# Mutating a minibinder against an R3H domain protein

The target is the single-stranded nucleic acid binding R3H domain protein from a Candidatus Woesebacteria bacterium.

Target sequence: MTSQEKSDPKTILEDLVKNLFSLLGLTIEFRVNQEEDFYLVDLKTESEAGLLIGRQGENINAIKTFLQLSLKQKTGEWHQVKVNVGDWLERQEEYLKDLAEKTAKKAKETGAPQYLYNLSADQRKIIHLTIGNIQGVKSESVGEGKERCLVITPDASYKGKSFEEKK

Starting binder: QPMTVAELRRELEREAREIRERLASGAISPEEVRREFLRFMAKIMSFVVDNNDEDDAFEIVDELEEMFKELKYYLEAYRSSQ

The two are predicted to dock like this:
């Protein structure tokens, strides 16, 4: 009997979060909010934040992936999930936007493509959207698996105006 | 280079055995076990993302949950021996 009621993914996700932390021997307060394009799992802890985030966010990203897969398994459909503790998601977004801006500046200054490696798909999306709001550059994902990277390239129309004056 | 599911299964069993042995000998604390568990989960989920095979991913999630249940049992036994 493996069939499950699939009418309320939020409730299923809440149970998955409770079960995960029970298995870890942790009691973590949390809230699940349904957003327009994803469910937000907001973990309410200060003392366990470092453990739950891990080095460079590897633990919190793994928690997200585990919950997303488990939710797909239980509901039969893919649902986007984000996991947060404290201001982690806000800090990650700020870091990625800053990285995008700095990389765009370097691409314009050098006239050469810039490459960003070791990014998740969600991270590449944030940078890509940020680059889209910056005049004079463009971005695209290239490669597969571990070689997948984001390439930020000067926009020829912007470069055309500036580079004639440099020569 | 992606691992196979079979290789991952062997690694799961080895890691679970090593954690059990270290708990039994007093070489690792419950807090250290939680850190190792999350580190191991991060490694496995990275493997899952890199391989993109849904059936393998679901199988790995199920096995990870079984390993978690086993680990919880040993953590509870450790606390009882204190």
């Amino acid at each position: 009997m493996t069939s499950q009621e699939k009418s309320d993914p939020k409730t299923i996700l809440e149970d998955l979060v409770k079960n995960l932390f029970s298995l870890l021997g942790l009691t973590i307060e949390f809230r699940v909010n349904q957003e327009e394009d994803f469910y937000l799992v907001d973990l309410k802890t200060e003392s366990e934040a470092g453990l739950l985030i891990g080095r460079q966010g590897e633990n919190i990203n793994a928690i997200k992936t585990f919950l997303q897969l488990s939710l797909k398994q239980k509901t039969g459909e893919w649902h986007q999930v984000k996991v947060n503790v404290g201001d982690w998601l806000e800090r990650q977004e700020e870091y990625l936007k800053d990285l995008a801006e700095k990389t765009a500046k370097k691409a314009k200054e050098t006239g050469a493509p810039q490459y960003l490696y070791n990014l998740s798909a969600d991270q590449r999306k944030i940078i890509h959207l940020t680059i889209g709001n910056i005049q004079g550059v463009k971005s695209e994902s290239v490669g597969e698996g571990k070689e997948r990277c984001l390439v930020i390239t000067p926009d020829a129309s912007y470069k055309g105006k500036s580079f004639e004056e440099k020569k | 280079q992606p691992m196979t599911v079979a290789e991952l299964r062997r690694e799961l069993e080895r890691e679970a055995r090593e954690i059990r042995e270290r708990l039994a000998s007093g070489a690792i604390s419950p807090e250290e076990v939680r850190r190792e568990f999350l580190r191991f989960m991060a490694k496995i989920m990275s493997f899952v993302v890199d391989n993109n095979d849904e059936d393998d991913a679901f199988e790995i999630v199920d096995e990870l949950e079984e390993m978690f249940k086993e680990l919880k049992y040993y953590l509870e036994a450790y606390r009882s021996s204190q």

All structures and outcomes here come from computation, and no affinity was measured.

## 1. T4S + F68M

T4S + F68M was predicted to bind more tightly than the starting design. In the binder's third helix, Met68 kept the old phenylalanine's contacts with target Leu20 and Leu23 and also reached Phe66, perhaps because a flexible chain fits this hydrophobic patch better than a rigid ring. Binder Glu65 left target Phe66 and hydrogen-bonded to Asn19. Loop position 4 had no lasting contact either way, although its effect was not tested separately. This mutant became the reference.

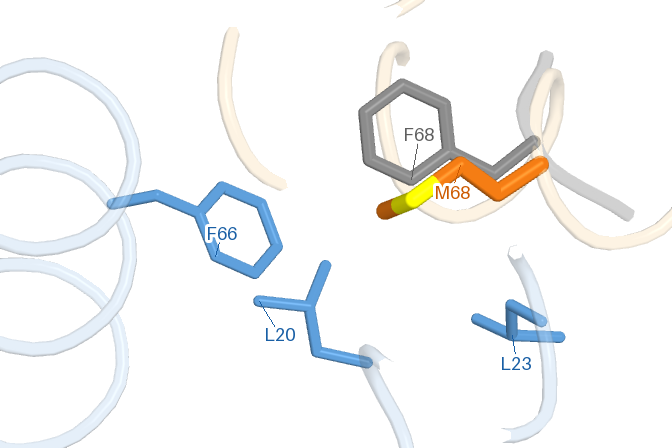
F68M beside target Leu20, Leu23 and Phe66, with the old side chain in gray, the new one in orange and target residues in blue. In every panel, a dashed line is a polar contact in that particular model; some don't hold up in repeat predictions, and the text doesn't count them.

## 2. R34N + F58H

Predicted affinity fell with R34N + F58H. In the binder's second helix, Arg34 had hydrogen-bonded to the backbone of target Leu24, whereas Asn34 only rested against Leu26. In the third helix, Phe58 had spanned target Leu69, Lys72 and Gln73, but the smaller, more polar histidine kept only Gln73. Either loss could have mattered, and the reference stayed.

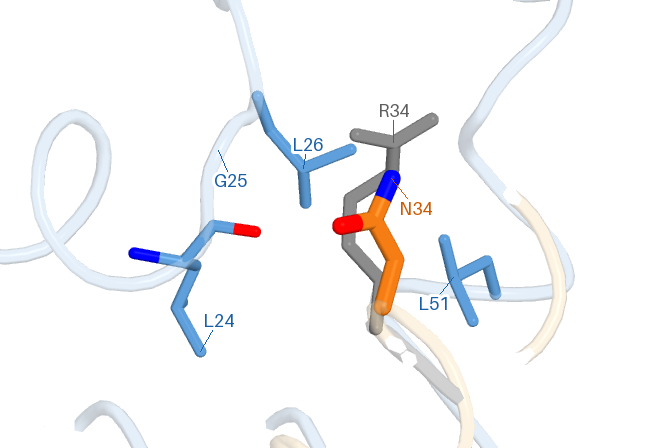
R34N with target Leu24, Gly25, Leu26 and Leu51.

## 3. L38V + M41L

L38V + M41L was computed to be unfavorable. Both sites lie in the binder's second helix. Val38 kept target Leu51 and traded Ile63 for Leu24 and Asn59, while Leu41 kept Phe66 and traded Ala62 for Ile63. The contacts were mostly rearranged and offered no clear explanation, though shorter, branched side chains may have filled the space less well.

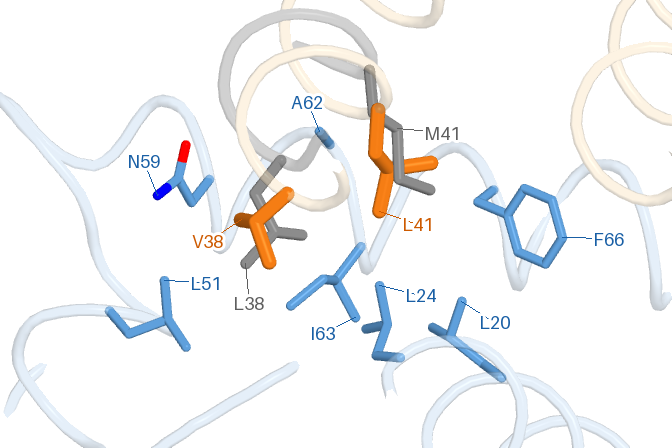
L38V and M41L among target Leu24, Leu51, Asn59, Ala62, Ile63 and Phe66.

## 4. M45L + L75M

M45L + L75M was predicted to strengthen binding. Leu45, in the binder's second helix, covered target Ala62, Thr65 and Phe66 just as methionine had. Near the end of the third helix, Leu75 had grazed target Leu24, and Met75 grazed Leu23 as well. Elsewhere, binder Met41 gained target Ile63, binder Asp50 gained Gly145, and binder Glu65 gained Leu23. The benefit may have come from small adjustments across the interface, and neither mutation could be singled out. Both were carried into the new reference.

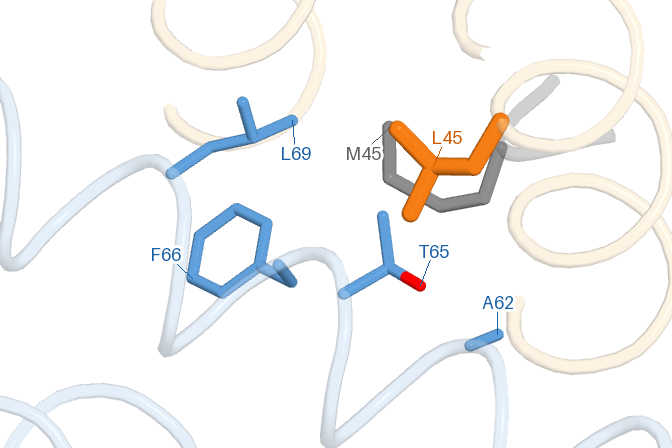
M45L with target Ala62, Thr65, Phe66 and Leu69.

## 5. R34N + F58E

R34N + F58E was expected to hurt a great deal. This time binder Asn34 preserved the hydrogen bond to the target's Leu24 backbone, but it exchanged arginine's packing against Leu24 and Leu26 for Leu51. Binder Glu58 lost target Leu69 and Lys72, keeping only Gln73. Evidently the backbone hydrogen bond could not make up for the other changes.

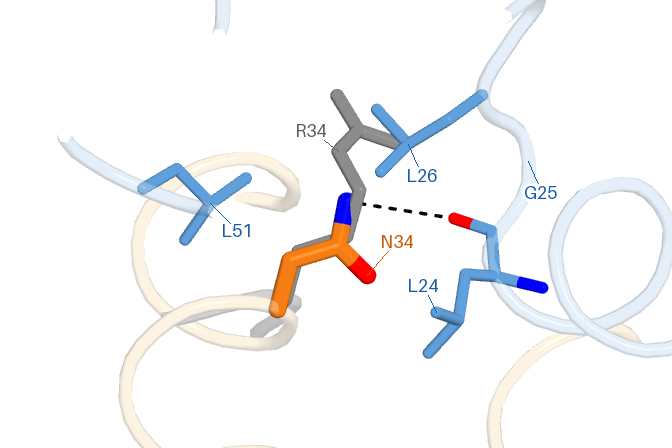
R34N near target Leu24, Gly25, Leu26 and Leu51.

## 6. A42R + D50L

With A42R + D50L, predicted affinity dropped sharply. Binder Ala42 had sat against target Glu58, and arginine added a salt bridge to it, a hydrogen bond to Asn59 and contact with Ala62. Binder Leu50 lost target Gly145 and only brushed Lys146. Meanwhile, binder Leu45 lost target Phe66 and binder Met68 lost Leu20. The bulky arginine may have gained its polar contacts at the expense of hydrophobic fit.

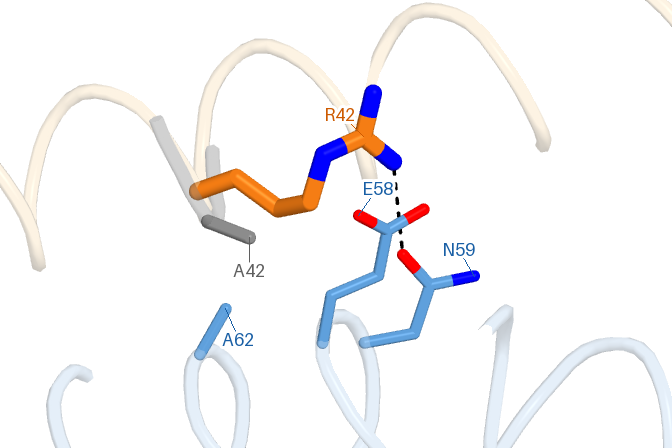
A42R facing target Glu58, Asn59 and Ala62.

## 7. L45M + F58E

The L45M + F58E mutant was predicted to bind more weakly. Restoring methionine at binder position 45 left the contacts with target Ala62, Thr65 and Phe66 intact. Binder Glu58 again gave up target Leu69 and Lys72, making it the likelier cause. A carboxylate is a poor cover for leucine and the aliphatic stem of lysine, and no salt bridge formed to compensate.

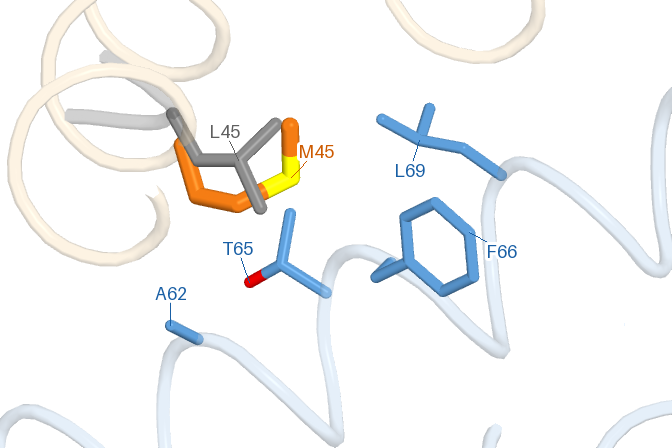
L45M beside target Ala62, Thr65, Phe66 and Leu69.

## 8. R34E + L45I

R34E + L45I was computed to be strongly unfavorable. Binder Glu34 touched target Leu24 and Gly25 but lost Leu26 and the backbone hydrogen bond, as a carboxylate cannot donate to a carbonyl. Binder Ile45 kept target Ala62 and Thr65 but missed Phe66, possibly because it branches closer to the backbone than leucine. The salt bridge from binder Glu54 to target Lys72 also disappeared.

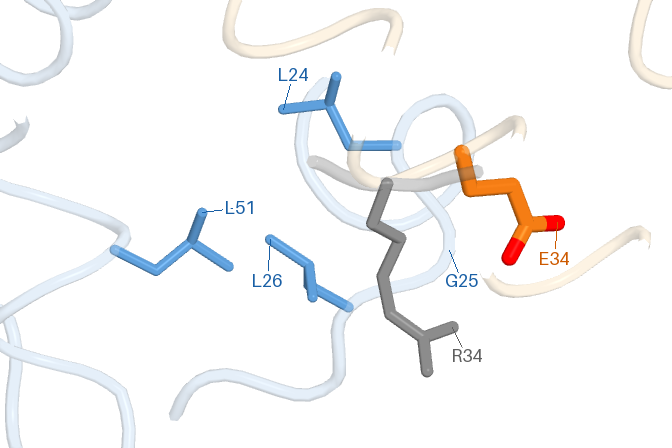
R34E with target Leu24, Gly25, Leu26 and Leu51.

## 9. E65D + M68F

E65D + M68F was predicted to weaken binding greatly. Binder Glu65 had hydrogen-bonded to target Asn19 and leaned on Leu23, while aspartate, one methylene shorter, only skimmed them. Binder Phe68 retained target Leu20, Leu23 and Leu24 but lost Phe66. Together these undid the contacts gained in the first mutant, suggesting that reach and flexibility mattered here.

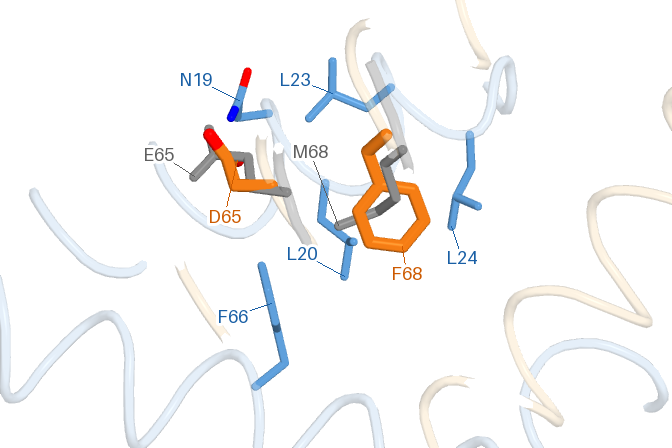
E65D and M68F with target Asn19, Leu20, Leu23, Leu24 and Phe66.

## 10. A42F + L45M

Predicted affinity fell steeply for A42F + L45M. Binder Met45 had the same partners as leucine, and binder Phe42 touched only target Glu58, as alanine had. Binder Leu38 shifted from target Asn59 to Ile63. As with arginine, a large side chain at position 42 accompanied a large loss, which suggested there was little room there.

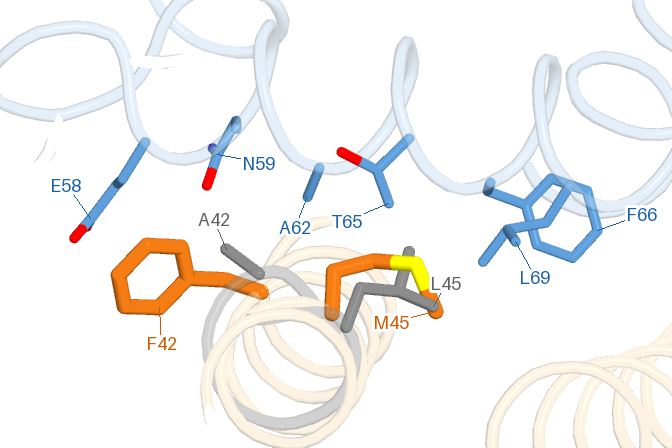
A42F and L45M with target Glu58, Asn59, Ala62, Thr65 and Phe66.

## 11. D62T + M68Y

D62T + M68Y was expected to hurt substantially. In the binder's third helix, Thr62 maintained the aspartate's hydrogen bond to target Gln73. Binder Tyr68 held target Leu23 and Leu24 but lost Leu20 and Phe66. A rigid ring with a polar tip probably suited this patch poorly, though a cost from threonine, which is less comfortable in helices, could not be excluded.

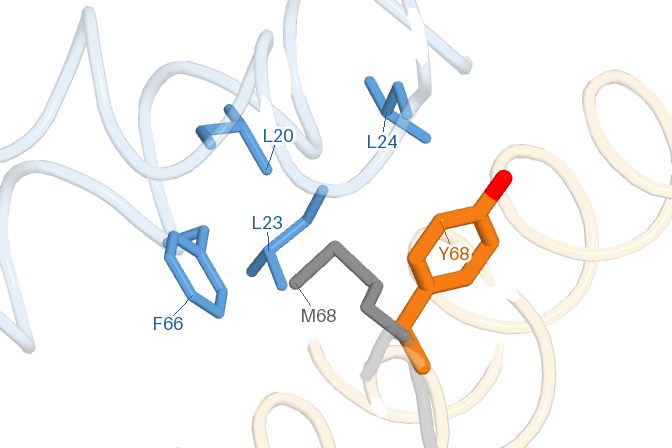
M68Y against target Leu20, Leu23, Leu24 and Phe66.

## 12. V49I + D50F

V49I + D50F left predicted affinity about the same. Late in the binder's second helix, Ile49 made only glancing contact with target Thr65, like the valine before it. Binder Phe50 lost the aspartate's contact with target Gly145 and found no stable replacement. That contact therefore seemed dispensable, pointing further toward Arg42 as the problem in mutant 6. The reference was kept.

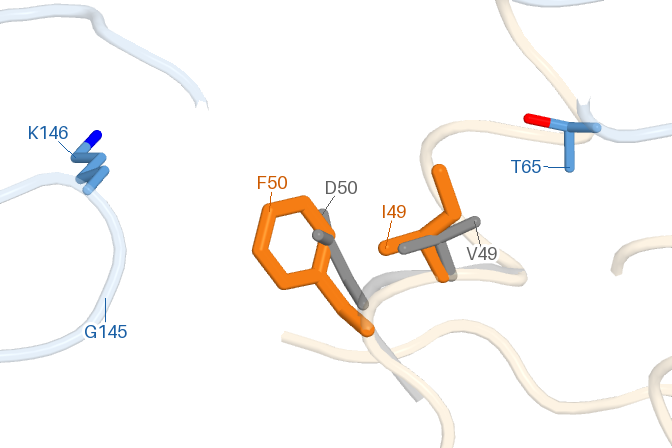
V49I and D50F with target Thr65, Gly145 and Lys146.

## 13. R34W + L45Q

R34W + L45Q was predicted to bind far more weakly. Binder Trp34 spread over target Leu24, Leu26, Leu51 and Leu52 but lacked arginine's backbone hydrogen bond. Binder Gln45 hydrogen-bonded to target Thr65 while abandoning Ala62 and Phe66. The binder also shifted on the target, with its Leu38, Met41 and Ala42 losing Leu51, Ile63 and Glu58, respectively. Added bulk at one site and polarity at the other may both have unsettled it.

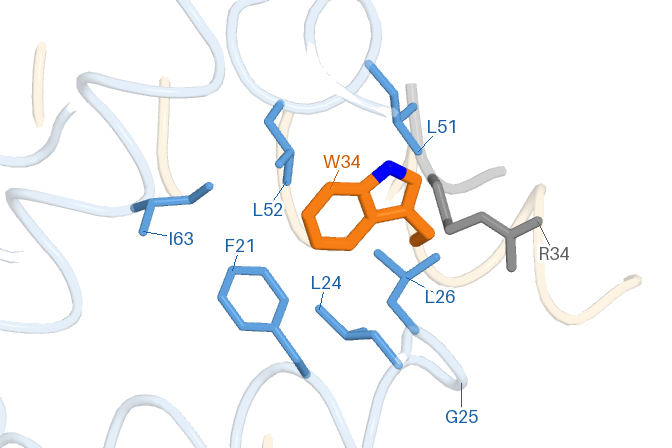
R34W among target Leu24, Leu26, Leu51 and Leu52.

## 14. Q1N + L45M

Q1N + L45M was computed to be roughly neutral and was not carried forward. At the binder's N-terminus, asparagine lost the glutamine's faint contact with target Lys146. Binder Met45 again matched leucine against target Ala62, Thr65 and Phe66. The two residues thus looked nearly interchangeable, which cast suspicion on F58E in mutant 7 and A42F in mutant 10, and cautioned against crediting M45L alone in mutant 4.

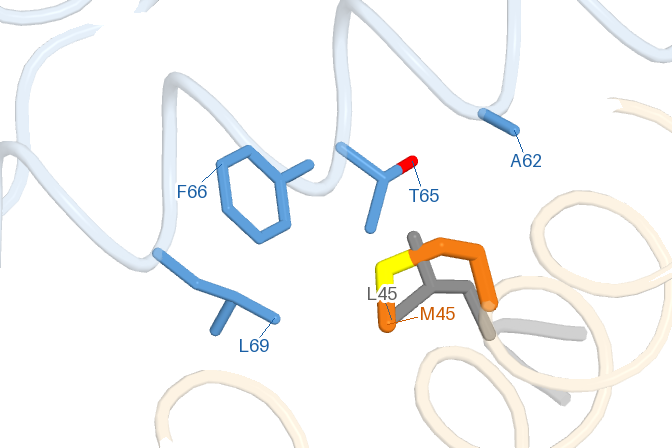
L45M with target Ala62, Thr65, Phe66 and Leu69.

## 15. F58L + K72L

For F58L + K72L, predicted binding was essentially unchanged. Unlike histidine or glutamate, leucine at binder position 58 retained target Leu69, Lys72 and Gln73, and it added a backbone hydrogen bond with Gln73. Hydrophobic coverage appeared to matter more than the ring itself. In the same helix, binder Leu72 lost the lysine's hydrogen bonds to target Ser22 but stayed against Leu23. Those bonds were either minor or offset by the other mutation, and the reference stood.

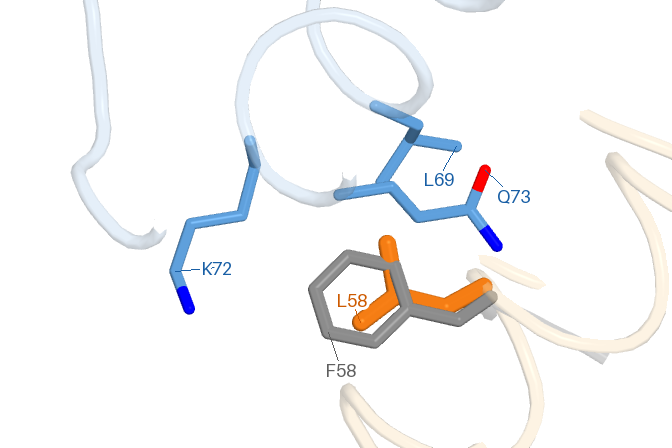
F58L beside target Leu69, Lys72 and Gln73.

## 16. R39P + K69P

R39P + K69P was computed to be highly unfavorable. Binder Arg39 and Lys69 had only brushed target Asn59 and Leu23, respectively, and the prolines made fuller contact with them. However, proline lacks the amide hydrogen needed within a helix, so both binding helices were probably strained. Consistent with that, binder Glu65 lost target Asn19 and Leu23, and binder Met68 lost Leu24.

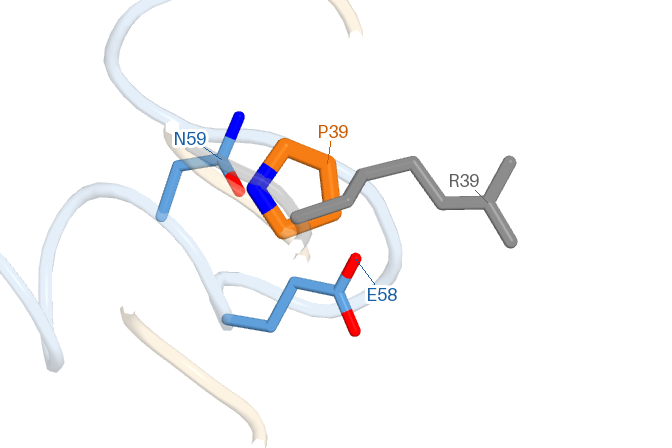
R39P near target Glu58 and Asn59.

## The final design

The best design was mutant 4, carrying T4S + M45L + F68M + L75M. It had a confidently modelled interface and was predicted to bind more tightly than the starting design.

Final binder: QPMSVAELRRELEREAREIRERLASGAISPEEVRREFLRFMAKILSFVVDNNDEDDAFEIVDELEEMMKELKYYMEAYRSSQ

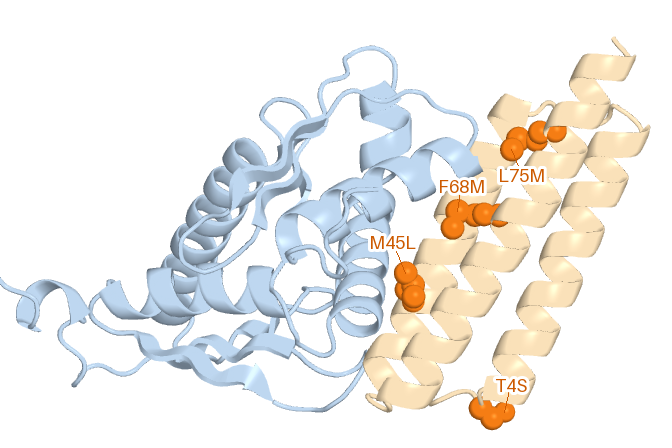
The final complex, with the target in pale blue, the binder in pale orange and the side chains that differ from the start as orange spheres.

## What this target wants

The predictions favored two intact helices presenting well-fitted hydrophobic side chains around target Phe66, although paired mutations make each individual preference an inference. Binder position 68 did best as methionine, reaching target Leu20, Leu23, Leu24 and Phe66. Position 45 accepted leucine or methionine over target Ala62, Thr65 and Phe66, and position 58 accepted phenylalanine or leucine beside target Leu69, Lys72 and Gln73. Binder Leu38 and Met41 were best left in place, with a small alanine at 42. Binder Phe37, Ala57 and Val61 completed this surface but were never varied.

Around the edge, the predictions favored long polar side chains that could both pack and hydrogen-bond: binder Arg34 at target Leu24, and binder Glu65 at target Asn19 and Leu23. Binder Glu54 paired with target Lys72 and Trp78, and binder Asp62 with target Gln73, though their importance was not isolated. Binder positions 1, 49, 50 and 72 looked tolerant.

The changes to avoid, going by the predictions, were bulk at binder position 42, polar residues at 45 or 58, isoleucine at 45, aromatic rings at 68, a shorter acid at 65, replacement of Arg34, and prolines within the helices.